Scientist: What is the target, and where is the site?

Colleague: It is a GNAT family acetyltransferase from Priestia, possibly just one domain. The site comprises helices and loops near the start of its chain. All structures and outcomes here are a model's predictions, unverified by measurement.

Scientist: The target sequence is: MNIQTFNAVYSIMEAAFPPSERRTREGQLKLLNHEQYSIKTKENENGDIVAFLASWQFPSFSFIEHIAVSSSCRGQGLGKLLIHDHLQSTNKPTILEVEPCCDDTTERRIRFYENLGFHKNDFPYMQPPLQKGEDFIPLDIMSTPSLLNDSEFSTIKEQLFREVYKLQ

The starting design, an 81-residue minibinder, is: MRTVRTYRVEVSDGAIRLIIMRDEEGRYRAFFRAAANPDGPPVEVAEPVPTLEEAREALRAFVREYFPDAAPNADGELREE

A model of the two together, with the target as the first chain:
């Protein structure tokens, strides 16, 4: 990925996520050098980047950390395409974090992932902040192709906290 | 491509490496890598340029834009010598 592509992705990320759920520009730029981390993009007809999926590949699972579509291109199925392409690129379980169901918008988002084969787990989960001074937030873990058992959830949470969120 | 120059610059949270490579067409390409992630892919920070000094200037401009607190450190490391 070159610096121009990074800037386009980061602009979409800033618009889509609150500060606790994203890194600073410097922190995000440094992450592009991480061998387990990658960003996939989709372009419009003019070659502008309008969607991305940021993911981690771990030995036993993949993790979708961020997915976003520019407001100008929503409703065109780009989010579904990004997730579908990601799932086809790996035979490992895939994990994501989602806002808990509290309104029609969050319910539709959970249903969206369920229609792609994800299952919402009932384990309590708090996402650590990606920037200093931000709070932990409650999120739900969704997994494909199946629900997680207690041992799987604990192992995945520990790896996310250590490798993605840099907690001890 | 082959590596021509490598520089280490201290930044607020660790260090970065700045890398100049020469491609098969003889052009110079400038890259950045966080020192903490030595095994991952480098990030290309500018279009290819015909001279080594132009690649050094591209690295200085990159540091001023993305790591401004480290710009004096980068200026010291990227001096023409």
């Amino acid at each position: 990925m070159n610096i121009q592509t990074f800037n386009a992705v980061y602009s979409i990320m800033e618009a889509a996520f609150p500060p606790s759920e994203r890194r600073t520009r410097e922190g995000q730029l440094k992450l592009l050098n991480h061998e387990q981390y990658s960003i996939k993009t989709k372009e419009n007809e003019n070659g502008d980047i309008v969607a991305f999926l940021a993911s981690w590949q771990f030995p036993s699972f993949s993790f979708i950390e961020h997915i976003a579509v520019s407001s100008s291109c929503r409703g065109q199925g780009l989010g579904k395409l990004l997730i579908h392409d990601h799932l086809q690129s790996t035979n490992k379980p895939t994990i994501l974090e989602v806002e808990p169901c509290c309104d029609d918008t969050t319910e539709r988002r959970i249903r969206f992932y369920e229609n792609l084969g994800f299952h919402k787990n009932d384990f309590p989960y708090m996402q650590p902040p990606l920037q200093k001074g931000e709070d932990f937030i409650p999120l739900d873990i969704m997994s494909t192709p199946s629900l997680l058992n207690d041992s799987e959830f604990s192992t995945i949470k520990e790896q996310l906290f250590r490798e993605v969120y840099k907690l001890q | 491509m082959r590596t021509v120059r490598t520089y280490r610059v201290e930044v607020s949270d660790g260090a970065i490496r700045l890398i100049i490579m020469r491609d098969e067409e003889g052009r110079y390409r400038a890259f950045f890598r966080a020192a903490a992630n030595p095994d991952g892919p480098p990030v290309e920070v500018a279009e290819p340029v015909p001279t080594l000094e132009e690649a050094r200037e591209a690295l200085r401009a990159f540091v001023r834009e993305y790591f401004p607190d480290a710009a004096p450190n980068a200026d010291g490391e990227l001096r023409e010598e």

What does the substitution N37->H do? Binder N37, in a loop, hydrogen bonds to the backbone of target K30 and rests against N33 and H34.

Colleague: The design ranks higher and becomes the parent sequence. H37 gives up the hydrogen bond but stays against N33 and H34, whose surface may suit a flat ring better.

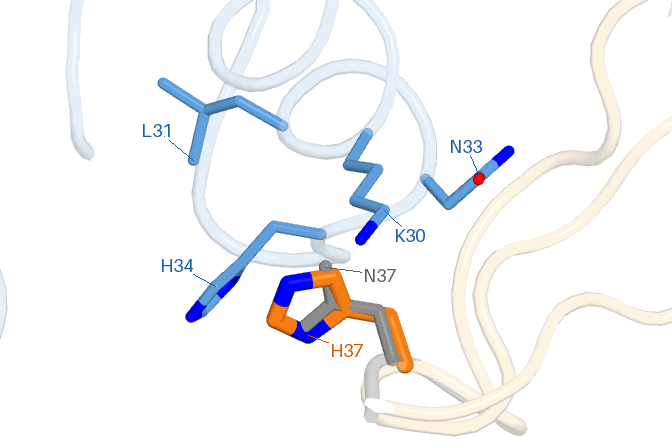
Binder N37->H near target K30, L31, N33 and H34, with the old side chain gray, the new one orange and target residues blue. Each close-up shows one of several predicted models, with close polar atoms joined by dashes; the text follows the consensus of the predictions, so the two can differ.

Scientist: And A34->Q? Binder A34, on the third strand, touches target K30, and its backbone hydrogen bonds to N33.

Colleague: The calculation disfavors it. Q34 keeps both contacts and adds a hydrogen bond to the K30 backbone, but binder G40 loses its backbone bond to N33. The longer side chain may crowd this spot.

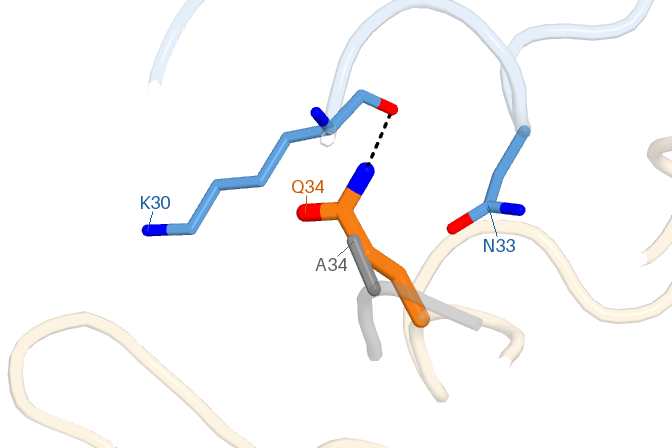
Binder A34->Q beside target K30 and N33.

Scientist: On the same strand, binder F32 lies against target L29 and K30, with a backbone hydrogen bond to N33. What about F32->Y?

Colleague: Predicted affinity decreases sharply. Y32 still meets L29 and K30, but both it and binder G40 lose their backbone bonds to N33. Perhaps the added hydroxyl does not fit and shifts the strand.

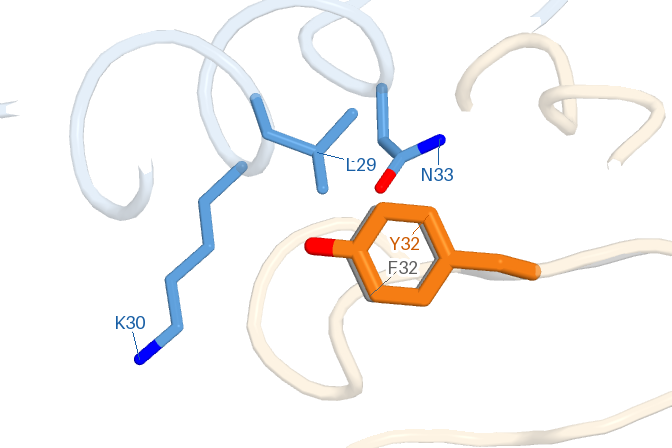
Binder F32->Y with target L29, K30 and N33.

Scientist: Its neighbor R33 leans on the target's N33. How does R33->E fare?

Colleague: It ranks far lower. E33 still touches N33, but binder F32 loses its backbone bond to that residue. Reversing the charge may unsettle the strand, though the contacts do not show how.

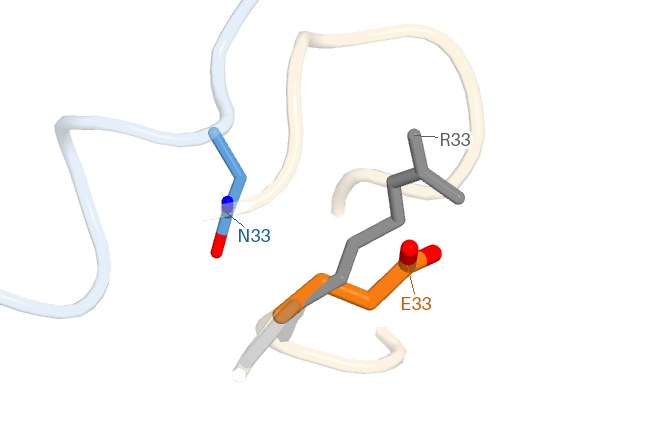
Binder R33->E next to target N33.

Scientist: Binder H37 sits against target N33 and H34. What happens with H37->K?

Colleague: The modelled interface deteriorates greatly. K37 keeps those contacts and even hydrogen bonds to H34. Binder D39 no longer lies close to the like charge of target E35, and G40 loses its bond to N33. A long, charged side chain may displace a loop that accommodates the more compact asparagine or histidine.

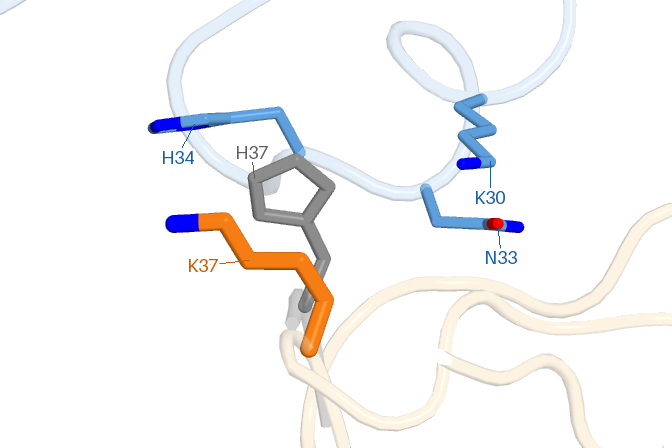
Binder H37->K among target K30, N33 and H34.

Scientist: What of V45->A + F62->N? Binder V45, in a loop, grazes target I3, while F62, in the helix, covers I3 and L29.

Colleague: The pair is strongly disfavored by the calculation. Both new residues only brush I3. Binder F32 and A34 also lose contact with K30, and G40 its bond to N33. A small polar residue probably covers the hydrophobic patch poorly, but this round cannot separate the substitutions.

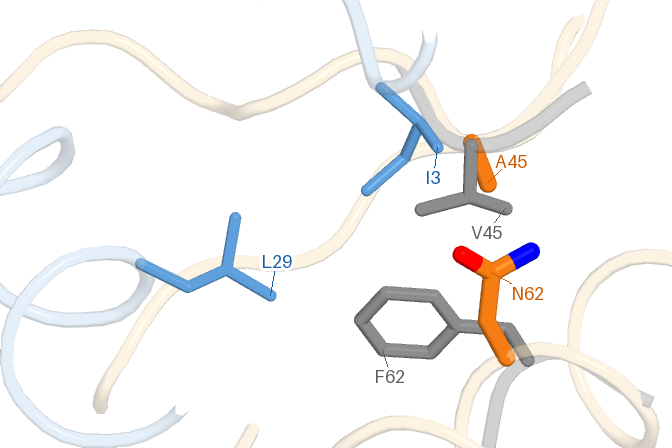
Binder V45->A + F62->N near target I3 and L29.

Scientist: Suppose the binder's ring over target I3 and L29 changes alone, with F62->L?

Colleague: That ranks far lower. L62 reaches I3 but not L29, and a new contact between binder F32 and N33 does not compensate. Hydrophobicity alone seems insufficient without the ring's reach.

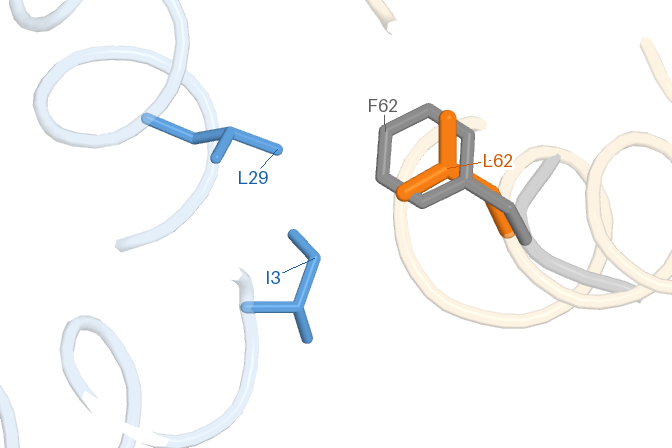
Binder F62->L facing target I3 and L29.

Scientist: What about F32->M, where the binder's ring meets target L29 and K30 and its backbone bonds to N33?

Colleague: Predicted affinity increases, and M32 joins H37 in the parent sequence. It keeps L29 and the N33 bond while letting go of K30, and binder V43 now reaches L29. Flexible methionine may settle around that leucine better than either aromatic ring. Binder D13 loses a salt bridge to K30 and G40 its bond to N33, so the G40 bond is apparently dispensable and cannot alone explain the earlier setbacks.

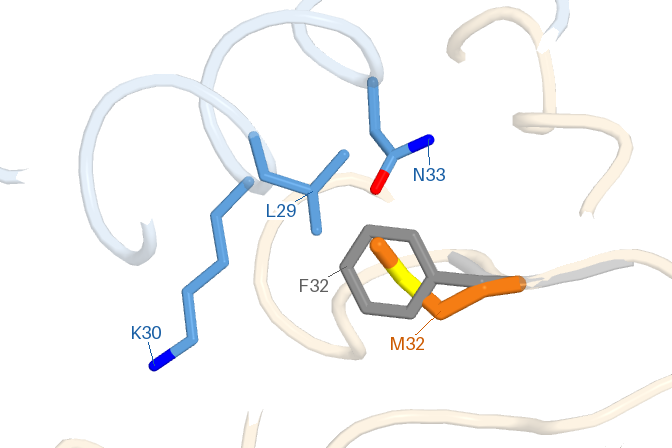
Binder F32->M with target L29, K30 and N33.

Scientist: And A34->L, replacing the binder alanine that touches target K30 and bonds through its backbone to N33?

Colleague: The modelled interface deteriorates badly. L34 adds contact with N33, binder H37 bonds to H34, and D13 regains its salt bridge to K30. However, D13 also nears the like charge of E26, binder S12 loses a hydrogen bond to E26, and R33 leaves N33. As with glutamine, extra bulk seems to force its surroundings to rearrange.

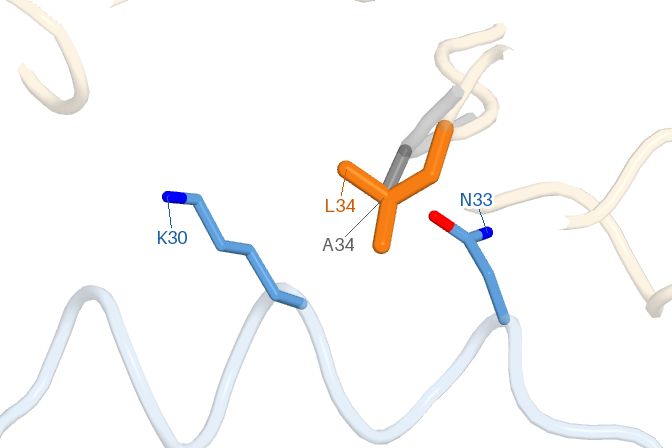
Binder A34->L beside target K30 and N33.

Scientist: Binder P41, in a loop, nestles against target N33 and makes a backbone hydrogen bond to it. How does P41->K do?

Colleague: It ranks much lower. K41 retains the bond but not the close fit. Proline probably supplies both a contact surface and stiffness for the loop.

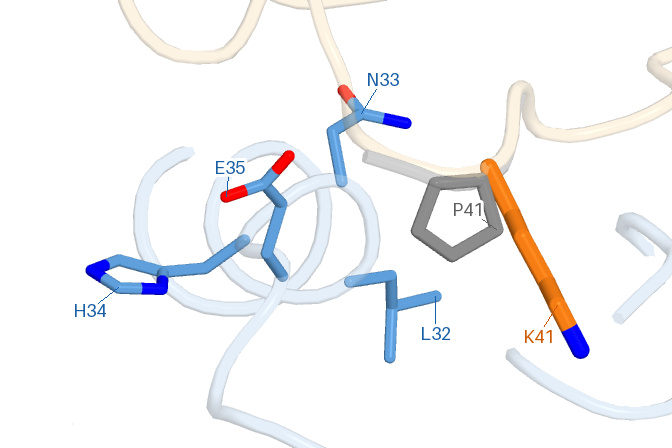
Binder P41->K near target L32, N33, H34 and E35.

Scientist: In the current parent sequence, F62 rests on target L29. What does F62->P do?

Colleague: The calculation strongly disfavors it, and the model cannot place the binder reliably. Proline removes the ring and, lacking a backbone amide hydrogen, likely disrupts the helix.

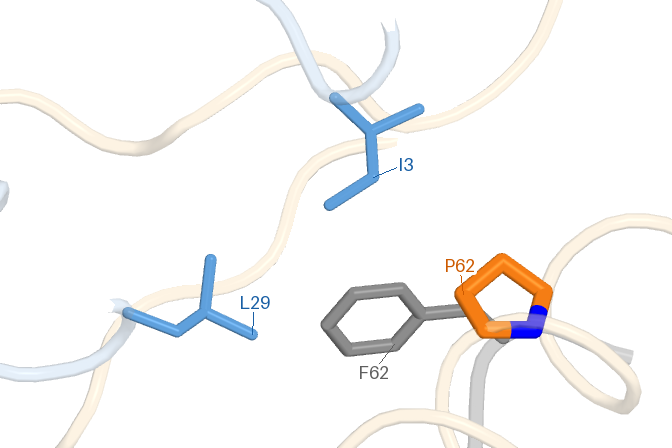
Binder F62->P, laid onto the earlier design's pose, with target I3 and L29.

Scientist: What about E53->A? Binder E53 is in the helix and has no lasting contact with the target.

Colleague: The ranking is essentially unchanged, so E53 stays. Alanine makes no consistent contact either, which probably explains the indifference.

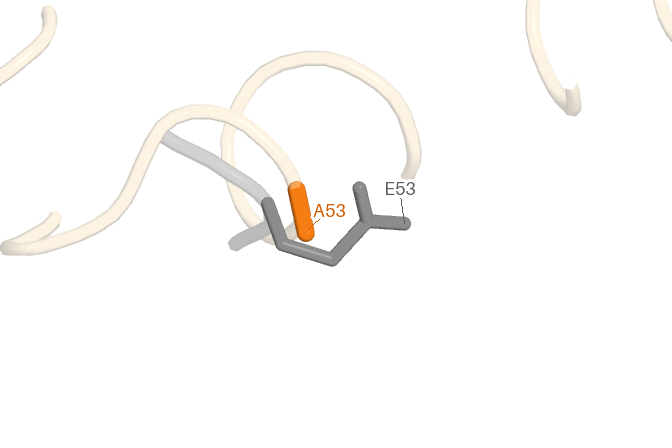
Binder E53->A, with no target residue close enough to draw.

Scientist: And E24->A, in a binder loop that also lacks persistent contact at this position?

Colleague: Predicted affinity holds about level, and the parent sequence keeps E24. Alanine likewise seems too remote from the target to matter.

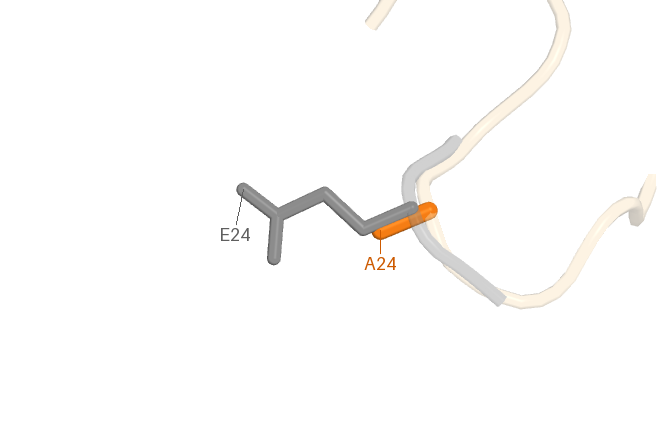
Binder E24->A, with no target residue within drawing range.

Scientist: Binder E65, in the helix, forms a salt bridge with target R25. What comes of E65->Y?

Colleague: The modelled interface deteriorates. Y65 finds no regular partner, and binder Y66 loses its hydrogen bond to R25. The glutamate's negative charge probably holds that arginine in place.

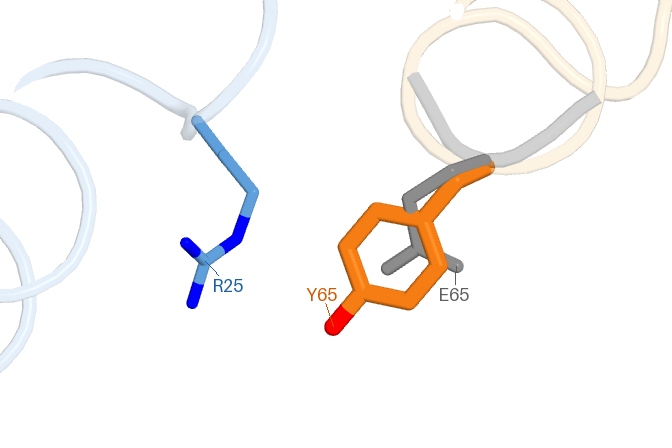
Binder E65->Y near target R25.

Scientist: Binder G40, in a loop, now only skims target N33 and E35. How about G40->S?

Colleague: It ranks far lower, with no dependable placement of the binder. Such faint contacts do not explain that. The loop may need a backbone shape that glycine adopts most easily.

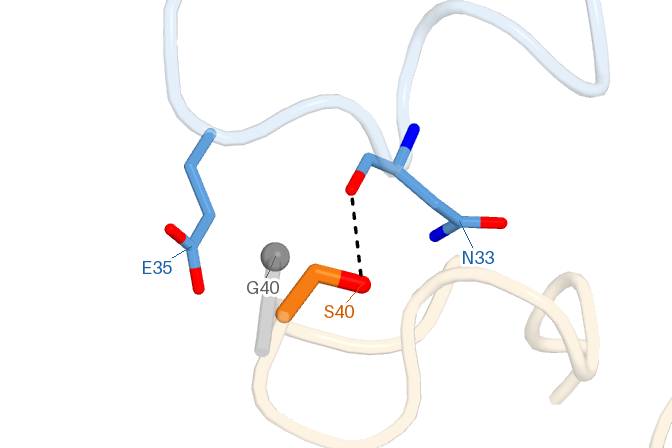
Binder G40->S near target N33 and E35.

Scientist: What about V11->I + D39->N? Both are in binder loops, with V11 lightly touching target E26 and K30, and D39 close to the like charge of E35.

Colleague: The calculation favors the pair, and both are carried forward. I11 remains a glancing contact, and neutral N39 just brushes E35. Binder D13 recovers its salt bridge to K30, while S12 loses its bond to E26. Relief of charge repulsion is a plausible reason, but neither substitution appears alone, so neither can take the credit.

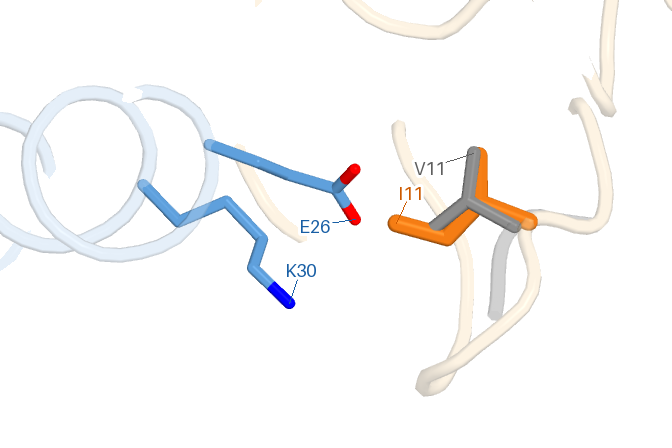
Binder V11->I near target E26 and K30.

Scientist: Which design comes out best overall?

Colleague: The one carrying V11->I + F32->M + N37->H + D39->N. It ranks far higher than the start, and its interface is predicted with confidence.

Its sequence is: MRTVRTYRVEISDGAIRLIIMRDEEGRYRAFMRAAAHPNGPPVEVAEPVPTLEEAREALRAFVREYFPDAAPNADGELREE

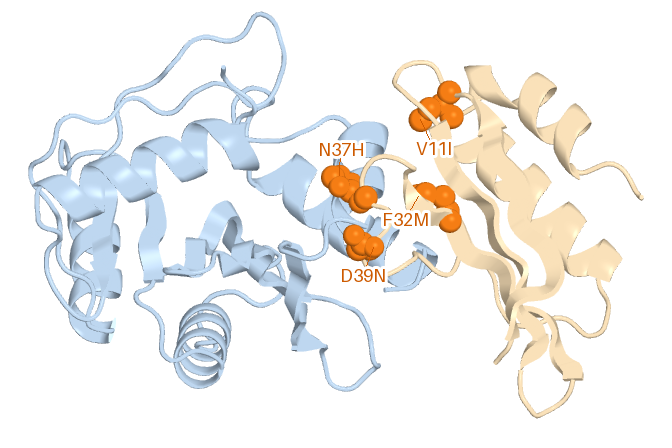
The whole final complex, with the target pale blue, the binder pale orange and side chains that differ from the start as orange spheres.

Scientist: So what does this target want from a binder?

Colleague: The predictions favor hydrophobic cover for target I3 and L29. Binder F62 spans both, and flexible M32 joins V43 around L29. Binder Y66 and F67 extend that cover, and the E44 backbone bonds to target M1 and I3, though these positions and V43 go untested.

Target N33 takes backbone hydrogen bonds from binder M32, A34 and P41. Around it, the calculation prefers arginine at 33, a small alanine at 34, histidine at 37, glycine at 40 and proline at 41. Acidic partners suit the target's positive charges, with binder E65 meeting R25 and D13 meeting K30, and a neutral residue at 39 may be preferable beside target E35.

The predictions argue against replacing the ring at binder position 62, adding bulk at 34, putting tyrosine at 32 or lysine at 37, reversing the charge at 33, removing it at 65, or disturbing the glycine and proline in the loop. An extra hydrogen bond does not ensure higher predicted affinity when the surrounding fit suffers.